The target is a thioesterase from Pseudomonadota.

Target sequence: MGHMNVMYYINFFDQASCHALSACGYKWTEMGDQNMGFADVKHTVEYKGEQKVGSPIVVESCVTRRGRTSLTLKHRMTNAETGELAATMEVITIHFDLAARKPVPLREDTIELIDSLLVENPED

Starting nanobody, numbered sequentially along the chain: DVQLVESGGGLVQAGGSLRVSCAASGRISRIGPMGWFRQAPGKEREFVAAINWHGDDTYYADSVKGRFTISRDSAKNTVYLQMNSLKPEDTAVYYCAASNWLFVIGGPLPSSMDYWGQGTQVTVSS

A model of the two together, with the target as the first chain:
């Protein structure tokens, strides 16, 4: 049978989130050095079809909303051979001071970049 | 919105090299993956190569790996495809494409591309 399990999907989506945050100006190495990070507070995942282990997949990401401390990301996973939509995930993630364990505002120097990247109503 | 203009196509002998370019204009801040697809007469459009604007990840179709190199010049909003060791099978119309999605893992699909150029003909003679 060899179908991808739930954890396999989440691993790809987590990788996609890291890339999306980096594109928004948040490199993981800089955040770690500054004891800052992002904490996911909500995942909404829809599984659209089973995929065999080893299937070629494509994951695409965008930013759909910016708050004061938060970003909403959207990912979609598609089977590269069949074109079938495999899963989608919407992520609400919070900019977070790891030492104080509190949400903090998005860095002022990233706001204009993030707003220029926003995609309203992305199609699945 | 976003406009893509290809250039650099032409006729070349097998074994030769050719470089095609794609210049992007308009609301380019939203471009994530950008790259090349090609379509030979009577065939479906197929992926060739792509690069993410917000990272330097590159993707190549197996048929072109080792022969083609994709690159970008962010100052000129331009993506280049250097095609070496060309074969008659590489003959096709080469289309530049770009997506509003911010990033792609695994290379883009034709169905995921939001913007397309007009195409540039590459012909490889034997």
């Amino acid at each position: 049978m060899g179908h991808m399990n739930v954890m396999y999907y989440i691993n790809f989506f987590d990788q996609a989130s890291c890339h999306a945050l980096s594109a928004c100006g948040y490199k993981w190495t800089e955040m770690g050095d500054q004891n800052m990070g992002f904490a996911d507070v909500k995942h909404t995942v829809e599984y659209k079809g089973e995929q065999k282990v080893g299937s070629p997949i494509v994951v695409e990401s965008c930013v759909t909303r910016r708050g004061r401390t938060s970003l909403t990301l959207k990912h979609r996973m598609t089977n590269a051979e069949t074109g079938e939509l495999a899963a989608t995930m919407e992520v609400i993630t919070i900019h977070f001071d790891l030492a104080a364990r509190k949400p903090v505002p998005l860095r002022e120097d990233t706001i204009e970049l993030i707003d220029s990247l926003l995609v309203e109503n992305p199609e699945d | 919105d976003v406009q893509l203009v290809e250039s650099g196509g032409g006729l070349v002998q097998a074994g030769g090299s050719l470089r095609v370019s794609c210049a992007a204009s308009g609301r380019i801040s939203r471009i994530g993956p950008m790259g090349w697809f090609r379509q030979a007469p009577g065939k479906e459009r197929e992926f060739v190569a792509a690069i993410n604007w917000h990272g330097d990840d590159t993707y190549y179709a197996d048929s072109v790996k080792g022969r083609f190199t994709i690159s970008r010049d962010s100052a000129k909003n331009t993506v280049y495809l250097q095609m070496n060791s060309l074969k008659p099978e590489d003959t096709a119309v080469y289309y530049c494409a770009a997506s509003n999605w911010l990033f792609v893992i695994g290379g883009p699909l034709p169905s995921s591309m939001d913007y397309w150029g007009q195409g540039t003909q590459v012909t490889v003679s034997s």

Every structure and effect on binding described here is a computer prediction, not a measurement.

The first mutant, G106→A with S112→T in CDR3, renders the binder less potent at binding the target in the prediction. A106 rests against target V58, which glycine only grazed. T112 keeps the serine's hydrogen bond to target E60, packs against E60 and T78, and adds a hydrogen bond with R76. These added contacts do not explain the loss, and the starting design remains the running best.

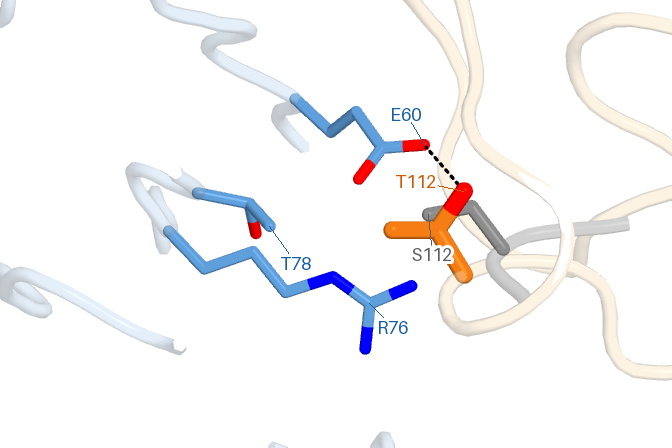
S112→T beside target E60, R76 and T78, with the old side chain gray, the new one orange and target residues blue. These views use one predicted model apiece and draw its polar contacts as dashes; only those that persist from model to model count as bonds in the text.

Relative to the running best, R30→T with S112→F is predicted to strongly disfavor complex formation. R30, in CDR1, hydrogen-bonded to the backbone of target L118, and S112 to E60, but the mutant cannot be placed reliably on the target. Phenylalanine has no hydroxyl to offer E60 and threonine lacks arginine's reach, so either could contribute.

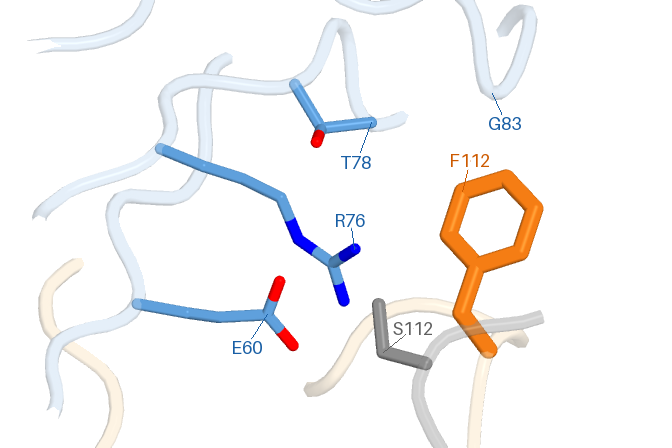
S112→F with target E60, R76, T78 and G83.

With N100→R and I105→Y in CDR3, the modelled binder holds the target more firmly. R100 lies against target V119, which asparagine hardly reached. Y105 keeps the backbone hydrogen bond and packing with target V59 and extends to F12 and I57, while binder H54 gains a hydrogen bond to target S116. The larger side chains plausibly cover more hydrophobic surface, though their contributions cannot be separated. This mutant becomes the running best.

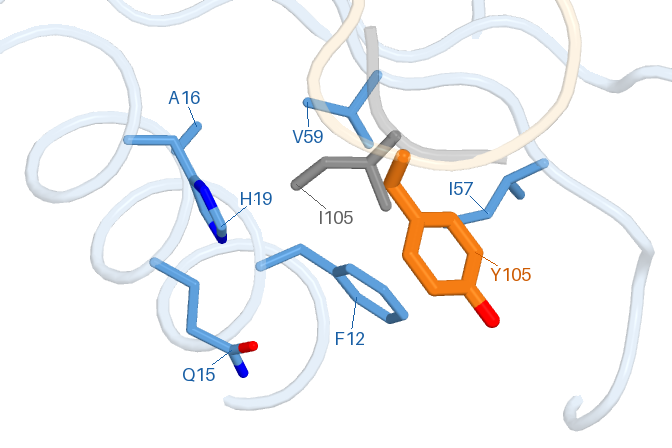
I105→Y among target F12, Q15, A16, H19, I57 and V59.

Within the binder, the R30→N and G106→E changes sharply decrease predicted affinity. In the running best, R30 only brushes target S116 and G106 only brushes I57, yet the mutant has no dependable binding mode. One possibility is that the loop needs glycine's flexibility at 106, or tolerates a charge poorly beside the hydrophobic I57.

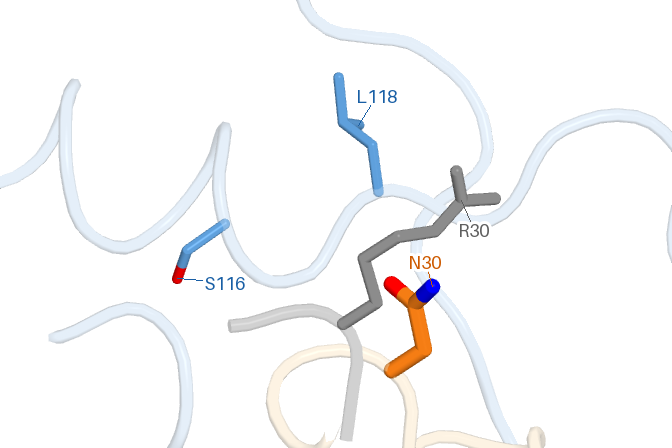
R30→N near target S116 and L118.

Introduced into the running best, L102→Y and Y105→F produce a computed loss in binding. Y102 keeps the leucine's contact with target A23 and its backbone hydrogen bond to S61, and also reaches L117. F105 retains target F12 and V59 but trades I57 for Q15. The tyrosine hydroxyl at 105 may matter, or a ring may fit less well at 102. Neither mutation is kept.

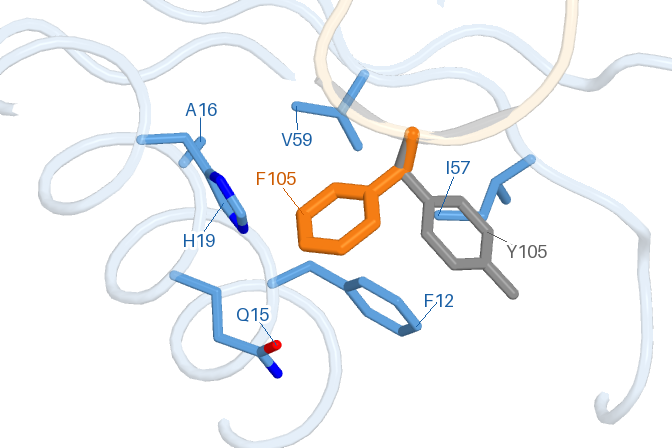
Y105→F among target F12, Q15, I57 and V59.

Predicted affinity following Y105→N and L109→Q turns out much lower. Y105 covered target F12, I57 and V59, while L109, also in CDR3, sat against V58, T78 and A80. No convincing complex forms, probably because polar amides are poor replacements on these largely nonpolar patches.

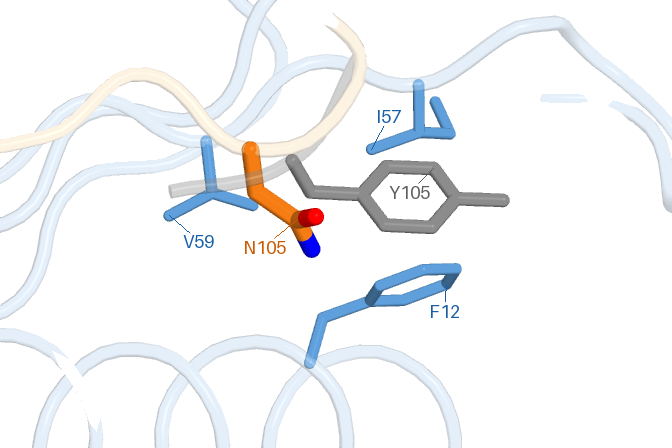
Y105→N with target F12, I57 and V59.

The pair L102→F and V104→P renders the binder far less potent in the model, leaving its position uncertain. L102 and V104 made backbone hydrogen bonds to target S61 and V59, respectively, and V104 also packed against A16, H19, V59 and E60. Proline lacks an amide hydrogen and restricts the backbone, so it could disrupt this pairing with the target's strand.

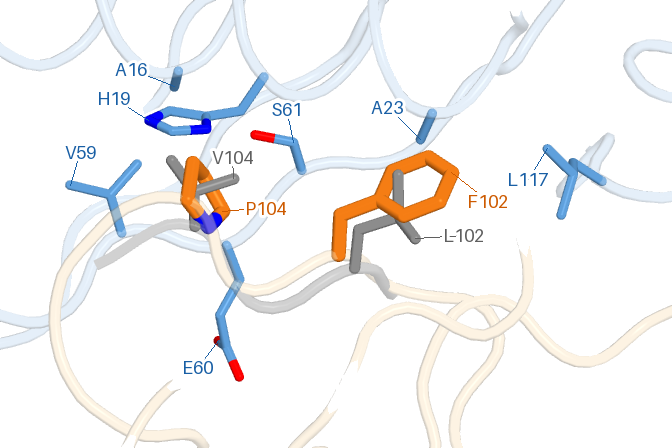
L102→F and V104→P with target A16, H19, A23, V59, E60 and S61.

Relative to the running best, V104→P with S112→R seems to disfavor the computed complex heavily, and no trustworthy arrangement emerges. Proline again threatens the pairing with target V59. Arginine could in principle pair with target E60, but it is much longer than the serine that bonded there and brings positive charge near target R76.

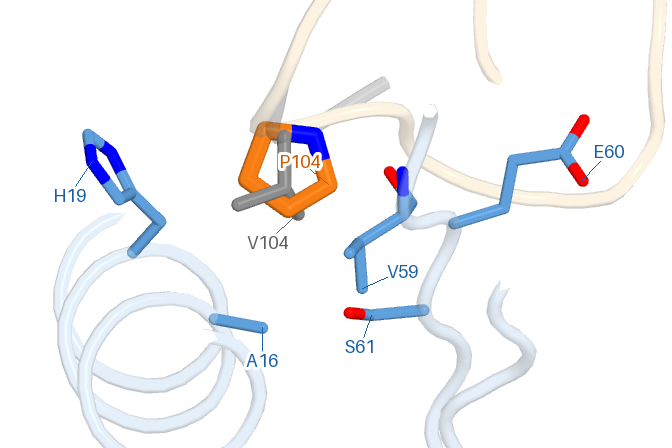
V104→P with target A16, H19, V59, E60 and S61.

With R30→W and R100→S, the binder is expected to hold the target much less firmly, and it finds no settled position. Serine is probably too short to reproduce R100's packing on target V119. R30 only skimmed target S116, but every mutant replacing it fares badly, so it may matter more than that contact suggests.

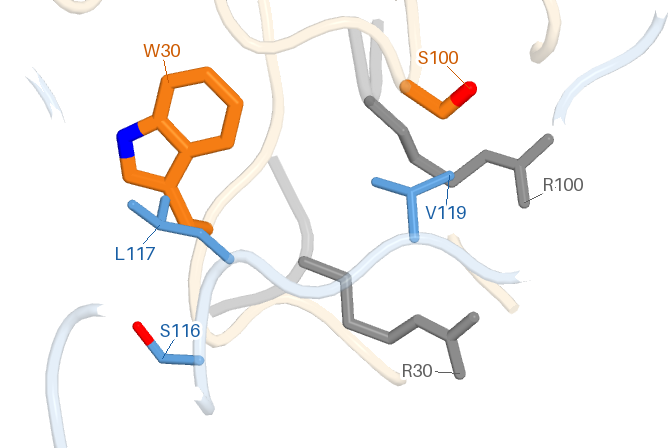
R100→S and R30→W near target S116, L117 and V119.

The S29→A change in CDR1, together with G106→V, greatly decreases modelled affinity and leaves no credible complex. The original residues made only glancing contact, S29 with target S116 and G106 with I57, which explains little. Alanine, glutamate and valine at 106 all accompany losses, suggesting a need for glycine, although none is tested alone.

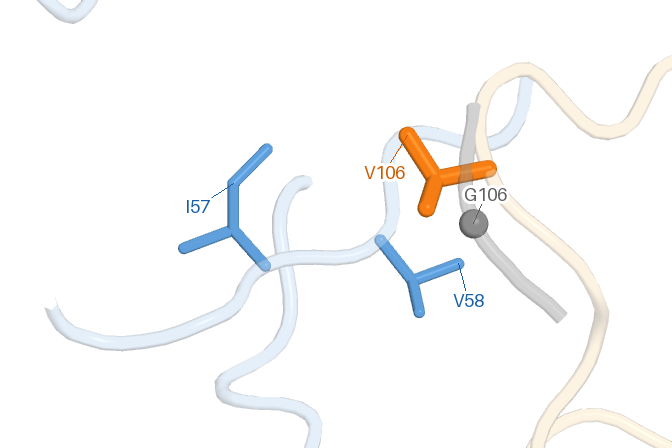
G106→V beside target I57 and V58.

Introduced into the running best, L102→S and L109→F produce a large predicted loss in binding, with no reliable placement. Serine could keep the backbone bond to target S61 but offers little hydrophobic surface to A23. Phenylalanine stays nonpolar, yet may be the wrong shape for the leucine's site on target V58, T78 and A80.

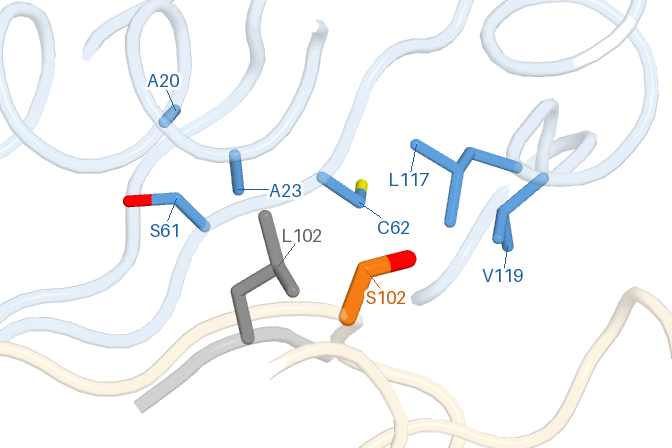
L102→S with target A20, A23, S61, C62 and L117.

Computed affinity following W101→Q and G107→F in CDR3 turns out far lower, and the binding mode is unresolved. W101 spread across target E60, S61, C62, K74, H75, R76 and P122, whereas G107 just brushed V58. Losing the broad indole ring is the likelier cause, though the added bulk at 107 may contribute.

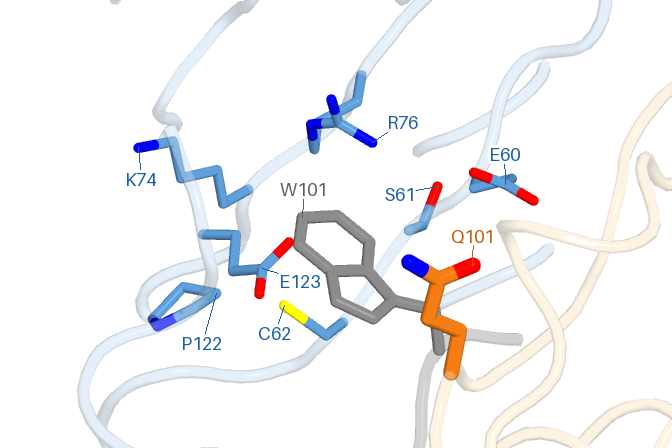
W101→Q with target E60, C62, K74, R76 and P122.

Combining R100→P with S112→Q renders the binder much less potent in the prediction, although the complex still takes shape. P100 continues to pack on target V119. Q112 keeps the hydrogen bond to target E60, packs against it and adds a bond to T78, while binder H54 loses its bond to S116. The local contacts hardly explain so large a drop, but proline may strain the loop next to W101.

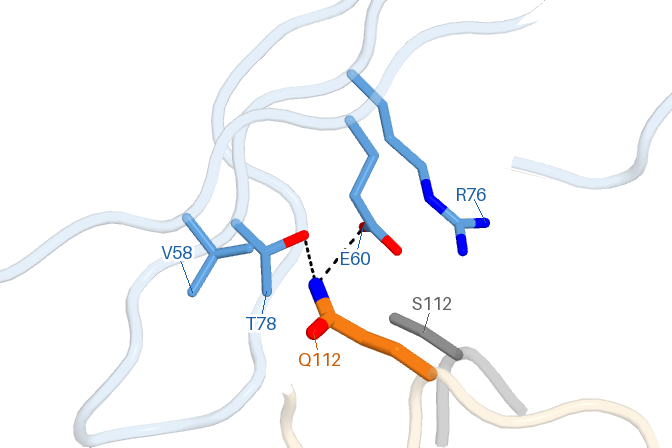
S112→Q with target V58, E60, R76 and T78.

Relative to the running best, F103→Q with G107→V in CDR3 is predicted to favor complex formation. F103 packed on target E60, whereas Q103 only grazes V58, V59 and E60. V107 touches target V58 as lightly as glycine did, and binder H54 loses its contacts with target L113 and S116. The contacts do not account for the gain, though a polar residue may suit the surroundings of E60 better. Both mutations enter the running best.

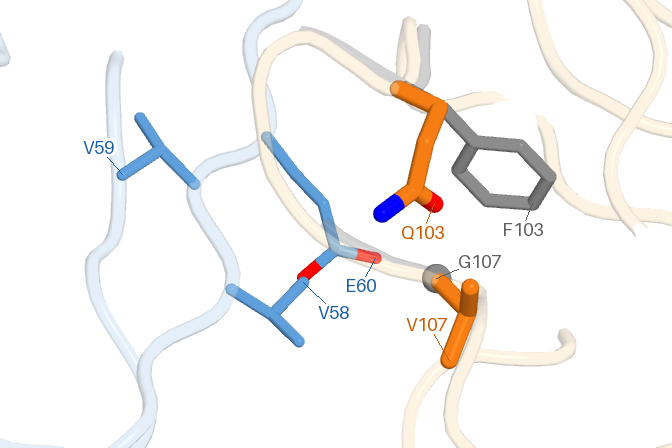
F103→Q and G107→V beside target V58, V59 and E60.

With L102→I and V104→P, the modelled binder holds the target far less firmly and has no well-defined position. Both sites made backbone hydrogen bonds with the target, 102 to S61 and 104 to V59. Proline is again a suspect, though isoleucine's branching close to the backbone could also disturb the pairing. The running best stands.

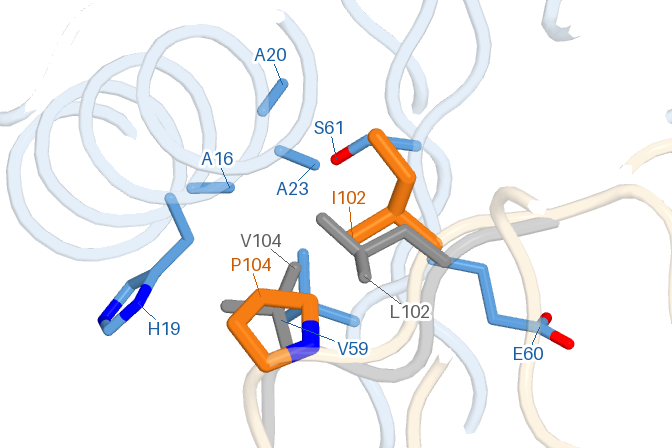
V104→P and L102→I with target A16, H19, A23, V59, E60 and S61.

The best design overall carries N100→R, F103→Q, I105→Y and G107→V. It is predicted to bind far better than the start, with moderate confidence in its interface.

Final sequence: DVQLVESGGGLVQAGGSLRVSCAASGRISRIGPMGWFRQAPGKEREFVAAINWHGDDTYYADSVKGRFTISRDSAKNTVYLQMNSLKPEDTAVYYCAASRWLQVYGVPLPSSMDYWGQGTQVTVSS

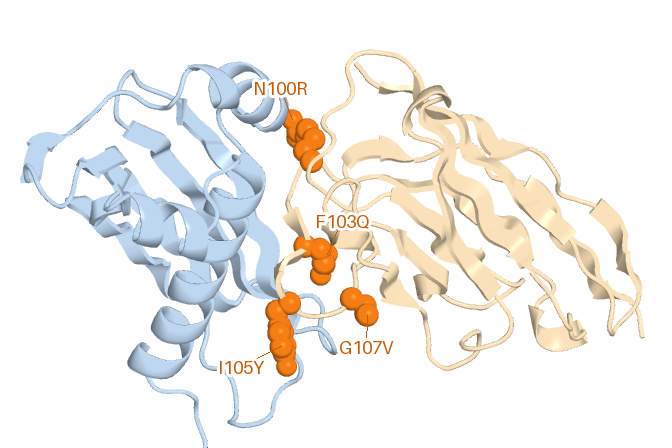
The final complex, with the target pale blue, the binder pale orange and side chains that differ from the start as orange spheres.

Against this target, the predictions favor a CDR3 that pairs its backbone with target V59 and S61 through L102, V104 and Y105, and covers the neighboring surface with nonpolar side chains. They favor tryptophan at 101 across target C62, K74, R76 and P122, leucine at 102, valine at 104 against A16 and H19, tyrosine at 105 against F12 and I57, and leucine at 109 on V58, T78 and A80. Arginine suits 100 beside target V119, and a small serine suits 112 as a partner for E60. Glutamine at 103 and valine at 107 are favored together.

The predictions argue against proline at 100 or 104, polar amides at 101, 105 or 109, larger residues at 112, and replacing R30, L102 or G106, even where the substitution adds contacts. Because every mutant changes two positions, each single-residue preference remains an inference.